# Side-chain swaps in a minibinder against a Bacteroidales protein

The target was a dinitrogenase iron-molybdenum cofactor biosynthesis domain-containing protein from Bacteroidales: MTTFMKKIIAILTQKGALSKGVQENTTVNLFELEDESVKGVESLKLESTENNYFSLLMAIKKVSLVYADTINSDLKNILNKIGIKTKCKEDMPSDRFINQFIFD

The starting design was a 66-residue minibinder: SEEEIIPVLVELLIKYAENLLKNRTDLSPKKKKKIRAIAEYLKNTKIDSKEEVKKIFEEVLKILSQ

The target site comprised the helical residues N52, Y53, S55, L56, L57, A59, I60, I78, K81 and I82, together with E50 and G83 in loops. All structures and changes in binding came from a computational assessment of modelled interfaces, and none was measured. Each round applied swaps to the incumbent, the best design up to that point.

## Binder helices 1 and 3

Round 1 combined N19→A in helix 1 with F57→H in helix 3 and gave a predicted loss. The swaps removed an amide and made an aromatic ring more polar. Neither the starting design nor the variant could be placed reliably on the target, so no contact explained the result.

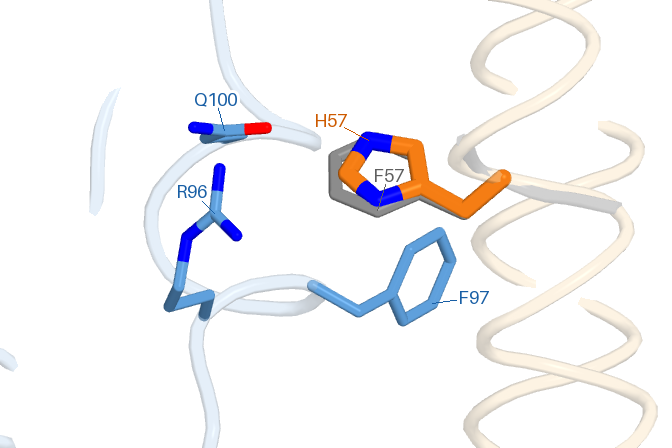
F57→H with the old binder laid onto the new pose, showing the old side chain in gray, the new one in orange and target R96, F97 and Q100 in blue. Dashes in these pictures mark polar contacts in a single prediction; the description keeps to bonds found in a majority of the models.

In round 2, L9→A and K15→I were computed to be unfavorable. Helix 1 lost hydrophobic bulk at one position and exchanged a charge for a branched hydrocarbon at the other. The binding mode remained uncertain, as did the cause of the loss.

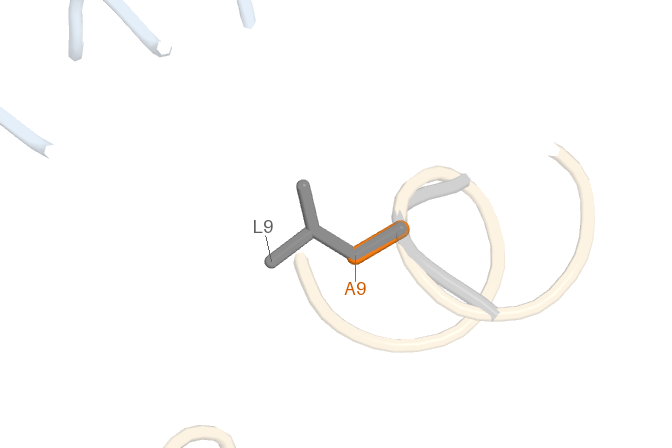
L9→A with the old binder laid onto the new pose and no target residue near enough to draw.

The round 3 variant, carrying L9→I and L12→F, was predicted to bind worse. Both swaps altered the shape of helix 1 side chains while keeping them hydrophobic, and again there was no dependable pose to interpret.

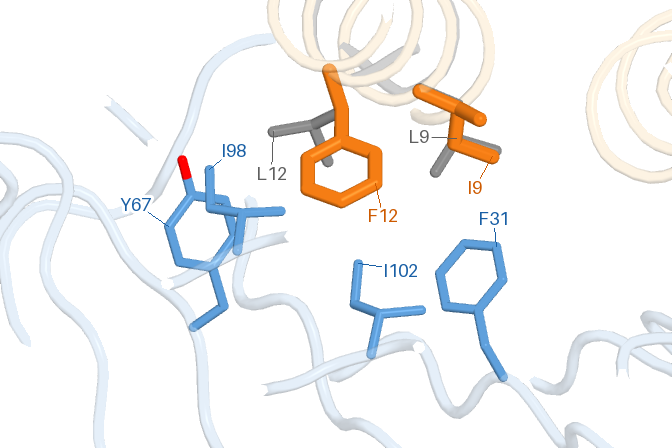
L12→F and L9→I with target F31, Y67, I98 and I102, the old binder overlaid on the new pose.

Round 4 paired L9→F with L13→V, for another predicted loss. Enlarging one helix 1 side chain and shrinking its neighbor a turn away left the placement unresolved. The starting design remained the incumbent.

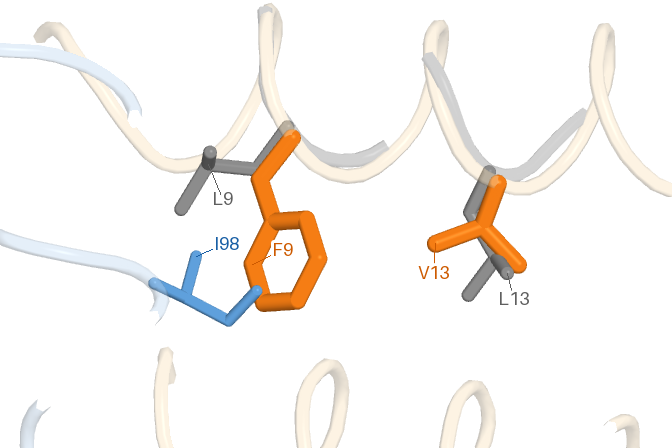
L9→F and L13→V with target I98, the old binder overlaid on the new pose.

In round 5, Y16→W in helix 1 and L61→N in helix 3 gave a predicted gain. The binder now took a defined position, with W16 resting against target Y53 and L56, and binder N61 only grazing Y53. The broad indole plausibly suited this aromatic and aliphatic patch, although its effect could not be separated from that of N61. Both swaps were carried forward.

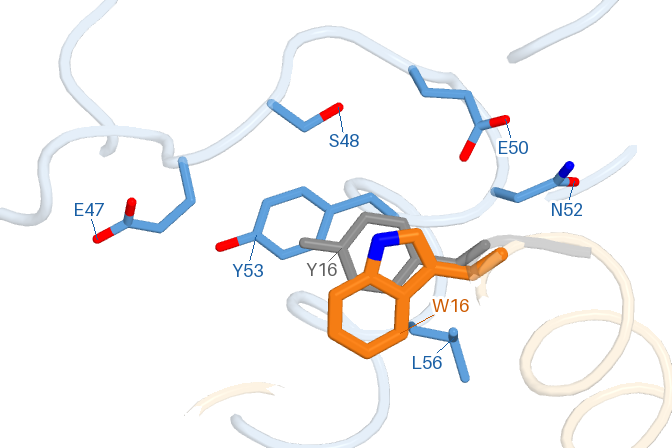
Y16→W with target E47, S48, E50, N52, Y53 and L56.

Round 6 introduced L13→M and K15→F, which were computed to be unfavorable. In the incumbent's helix 1, L13 lay against target L56 and K15 against target N52, whereas the variant no longer had a reliable pose. A more flexible methionine, or a phenyl ring beside a polar amide, may have disturbed the fit.

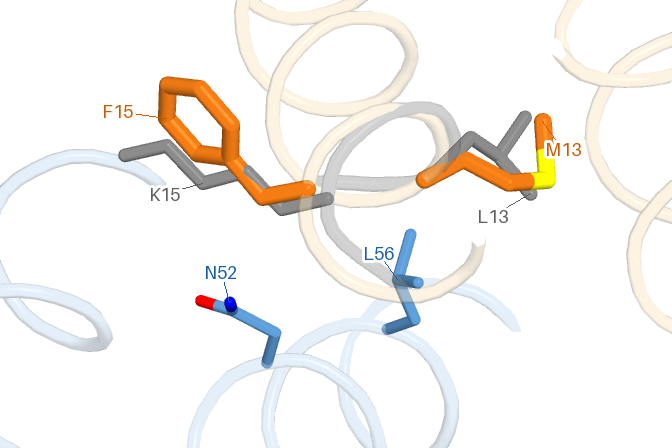
L13→M and K15→F with target N52 and L56.

In round 7, N19→S and K50→R produced a large predicted gain. On helix 1, N19 had both hydrogen-bonded to target E50 and pressed against it, while S19 kept only the hydrogen bond. On helix 3, K50 had lacked a stable partner, and R50 brushed target A59 and I82. A compact hydroxyl may have met the glutamate with less crowding, but these modest changes did not account for the size of the gain. Both swaps entered the incumbent.

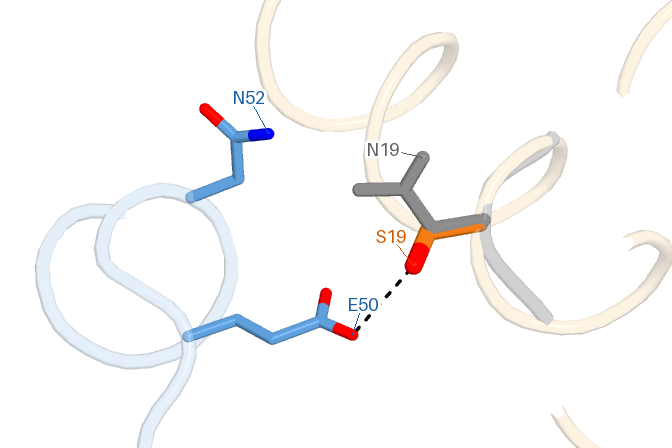
N19→S with target E50 and N52.

## The periphery of the interface

Round 8 tested E40→S in helix 2 and S49→T in a loop, and the variant was predicted to bind much worse. Neither position engaged the target consistently, before or after. Binder R50 acquired a hydrogen bond to the backbone of target A59, which did not explain a loss. An indirect cost was possible, since serine supports helices less well than glutamate.

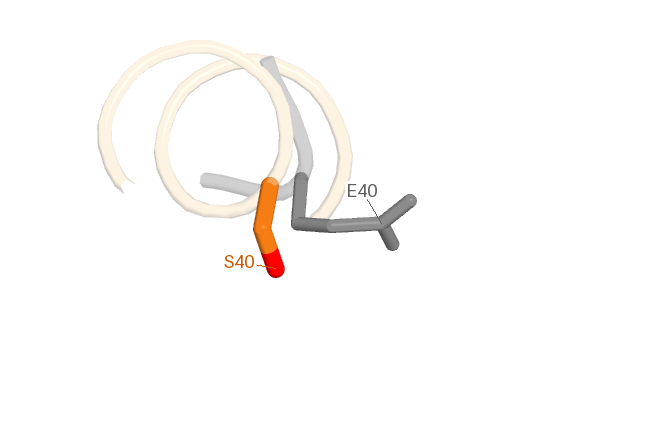
E40→S, with no target residue close enough to draw.

The loop swaps of round 9, K46→P and D48→T, were computed to be strongly unfavorable. Old and new residues alike had no lasting contact with the target. Proline restricts the backbone and aspartate often stabilizes turns, so a change in loop geometry was one possible cause.

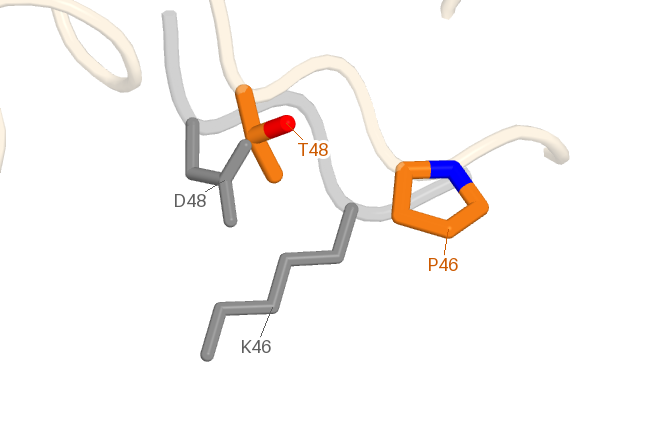
K46→P and D48→T, with no target residue within drawing range.

## The start of helix 1 and target I82

Round 10 combined V8→T in helix 1 with K32→R in helix 2, for a large predicted loss. T8 lay against target I82 as V8 had, and binder position 32 remained without a steady partner. The hydrogen bond from binder R50 to the target A59 backbone appeared again. These contacts offered no reason for the loss.

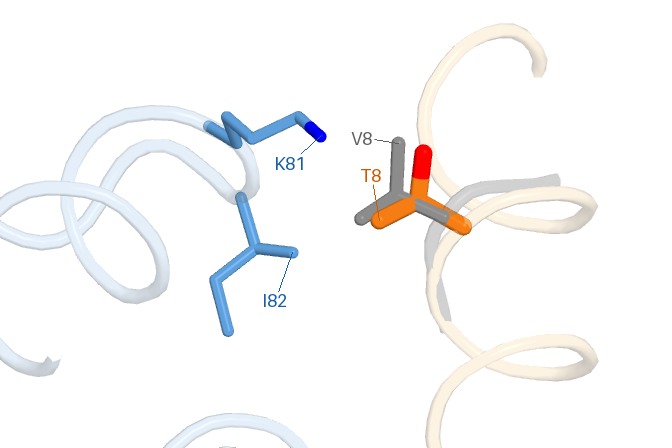
V8→T with target K81 and I82.

In round 11, P7→A together with V8→T was computed to be favorable. Threonine, similar in shape to valine, preserved the contact with target I82, while neither P7 nor A7 engaged the target steadily. Because rounds 10 and 11 shared T8, their difference lay in the accompanying swaps. Alanine may have regularized helix 1 by supplying the backbone NH that proline lacks. A7 and T8 were both carried forward.

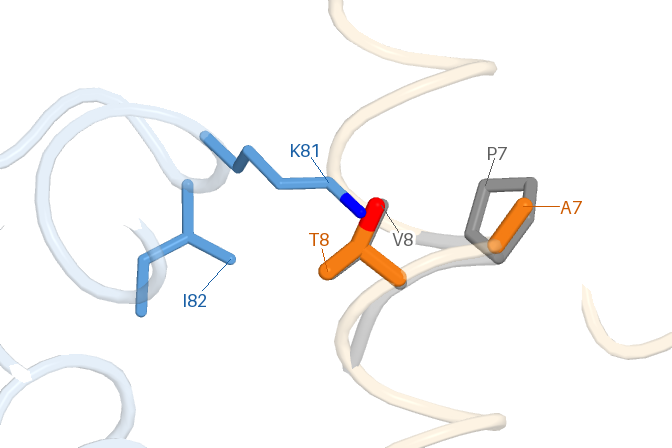
V8→T and P7→A with target K81 and I82.

## The hydrophobic patch around target L56

Round 12 made L12→D and K15→Q in helix 1 and gave a predicted loss. Binder L12 had sat among target N52, L56, I78 and I82. D12 stayed against N52 and L56 and formed hydrogen bonds to target N52 and S55, but no longer reached the isoleucines. Binder Q15 retained the contact with N52, and binder L9 picked up L56. The new bonds may not have repaid the cost of placing a short carboxylate side chain on a largely nonpolar surface.

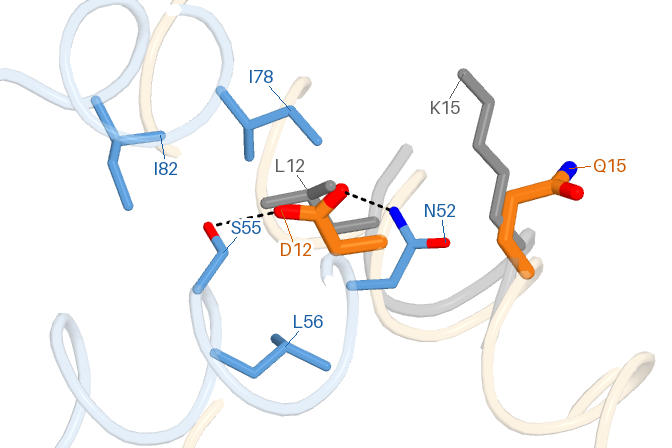
L12→D and K15→Q with target N52, S55, L56, I78 and I82.

With I5→T and F57→M, the round 13 variant was predicted to bind much worse. I5 in helix 1 had touched target I82, and F57 in helix 3 had covered target Y53, L56, L57 and I60. After the swaps, the binder could not be positioned with confidence. Reduced hydrophobic packing was a likely cause, though either swap could have been responsible.

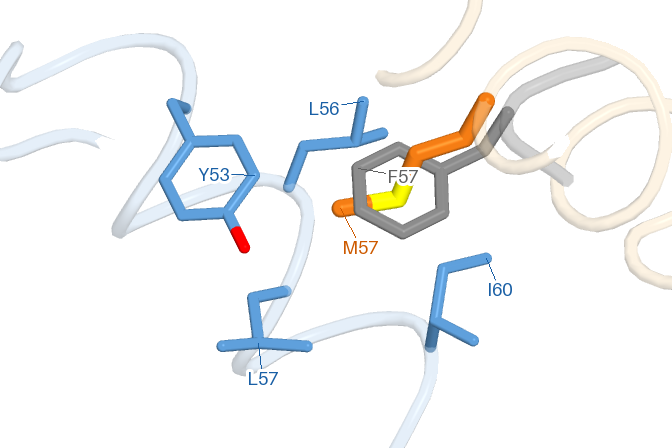
F57→M with target Y53, L56, L57 and I60.

Round 14 paired E11→K with F57→Y and resulted in a large predicted loss. Position 11 in helix 1 had no persistent target contact in either form. Binder Y57 still met target L56 and I60 but lost Y53 and L57, suggesting that the added hydroxyl fitted poorly in this hydrophobic patch. A contribution from the charge reversal could not be excluded.

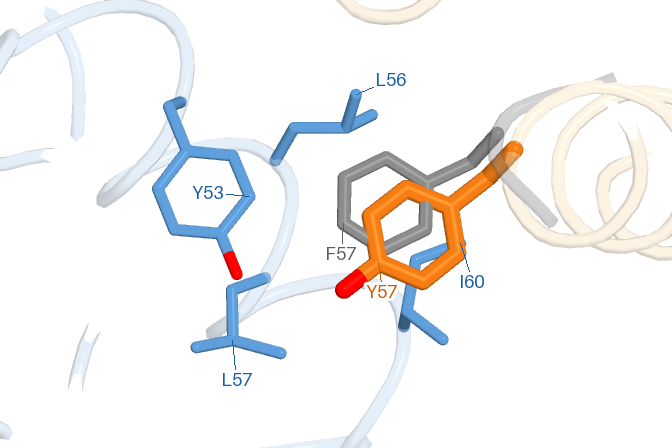
F57→Y with target Y53, L56, L57 and I60.

In round 15, L12→K and S19→N left predicted binding essentially unchanged. Binder K12 kept target N52, L56 and I78 but lost I82, and binder L9 gained a contact with L56. Lysine's long hydrocarbon stem probably stood in for much of the leucine. Binder N19 again both touched and hydrogen-bonded to target E50. This reversion cautioned against crediting serine alone for round 7, although the present swaps might have offset each other. The incumbent was retained.

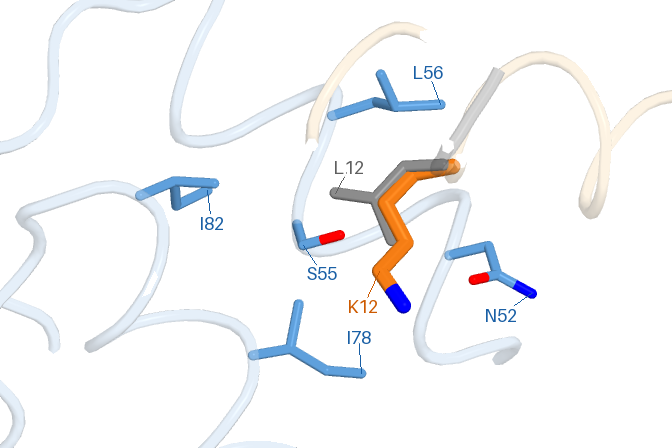
L12→K with target N52, S55, L56, I78 and I82.

The round 16 swaps, L12→E and W16→F, were computed to be unfavorable. Binder E12 kept target L56 and I78 while giving up N52 and I82. Binder F16 stayed on target Y53 but exchanged L56 for N52, and binder K15 lost its own contact with N52. The smaller ring may have covered the patch less well, and an acid at position 12 may have been harder to accommodate than lysine, but neither effect was isolated.

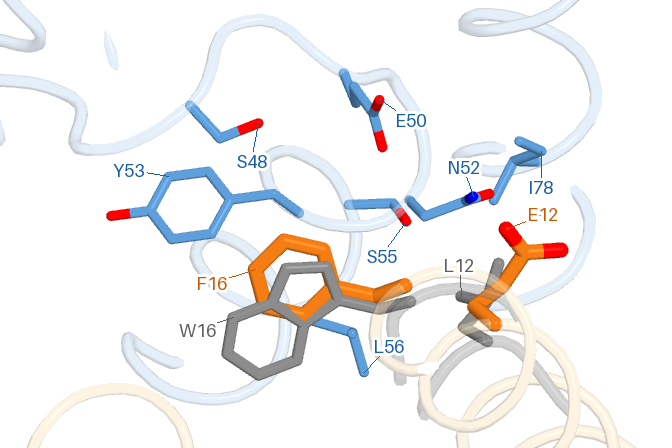
L12→E and W16→F with target S48, E50, N52, Y53, S55, L56 and I78.

## The interface as a whole

The best design came from round 11 and carried P7→A, V8→T, Y16→W, N19→S, K50→R and L61→N. It had a confidently modelled interface and was predicted to bind much better than the starting design.

Its sequence was: SEEEIIATLVELLIKWAESLLKNRTDLSPKKKKKIRAIAEYLKNTKIDSREEVKKIFEEVNKILSQ

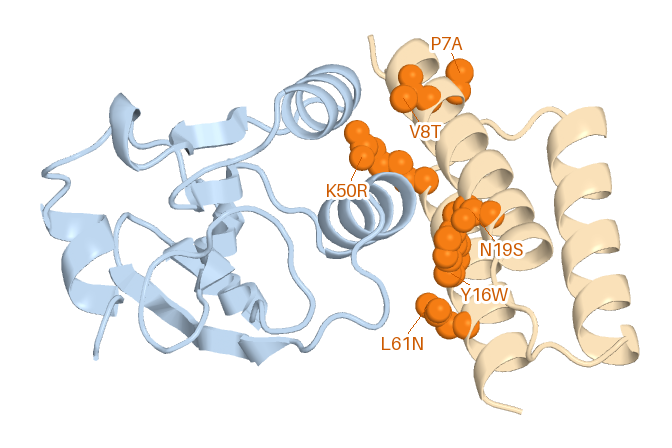
The final complex, with the target in pale blue, the binder in pale orange and side chains that differ from the start as orange spheres.

The predictions favored a mostly hydrophobic binder face formed by helices 1 and 3. Its aromatic residues were a tryptophan at position 16, over target Y53 and L56, and a phenylalanine at 57, across target Y53, L56, L57 and I60. Binder position 12 suited a side chain with substantial hydrocarbon reach, with leucine bridging target L56, I78 and I82 and lysine apparently tolerated. Aliphatic I5, L9 and L13 and the small, branched T8 extended the binder's coverage of target L56, A59 and I82. More polar binder residues completed the face: K15 against target N52, K54 against target I60, and a small hydrogen-bond donor at 19, serine or possibly asparagine, for target E50.

The predictions disfavored designs with an acid at binder position 12, a smaller ring at 16, or the replacements tried for I5, L9, L13, K15 and F57. Additional hydrogen bonds did not ensure a predicted gain, and swaps in helix 2 and the loops accompanied large predicted losses despite making no steady target contact. Because all swaps came in pairs, these preferences remained inferences about individual positions. Overall, the models favored keeping the nonpolar surface from target Y53 to I82 covered, with a hydrogen bond to target E50 alongside it.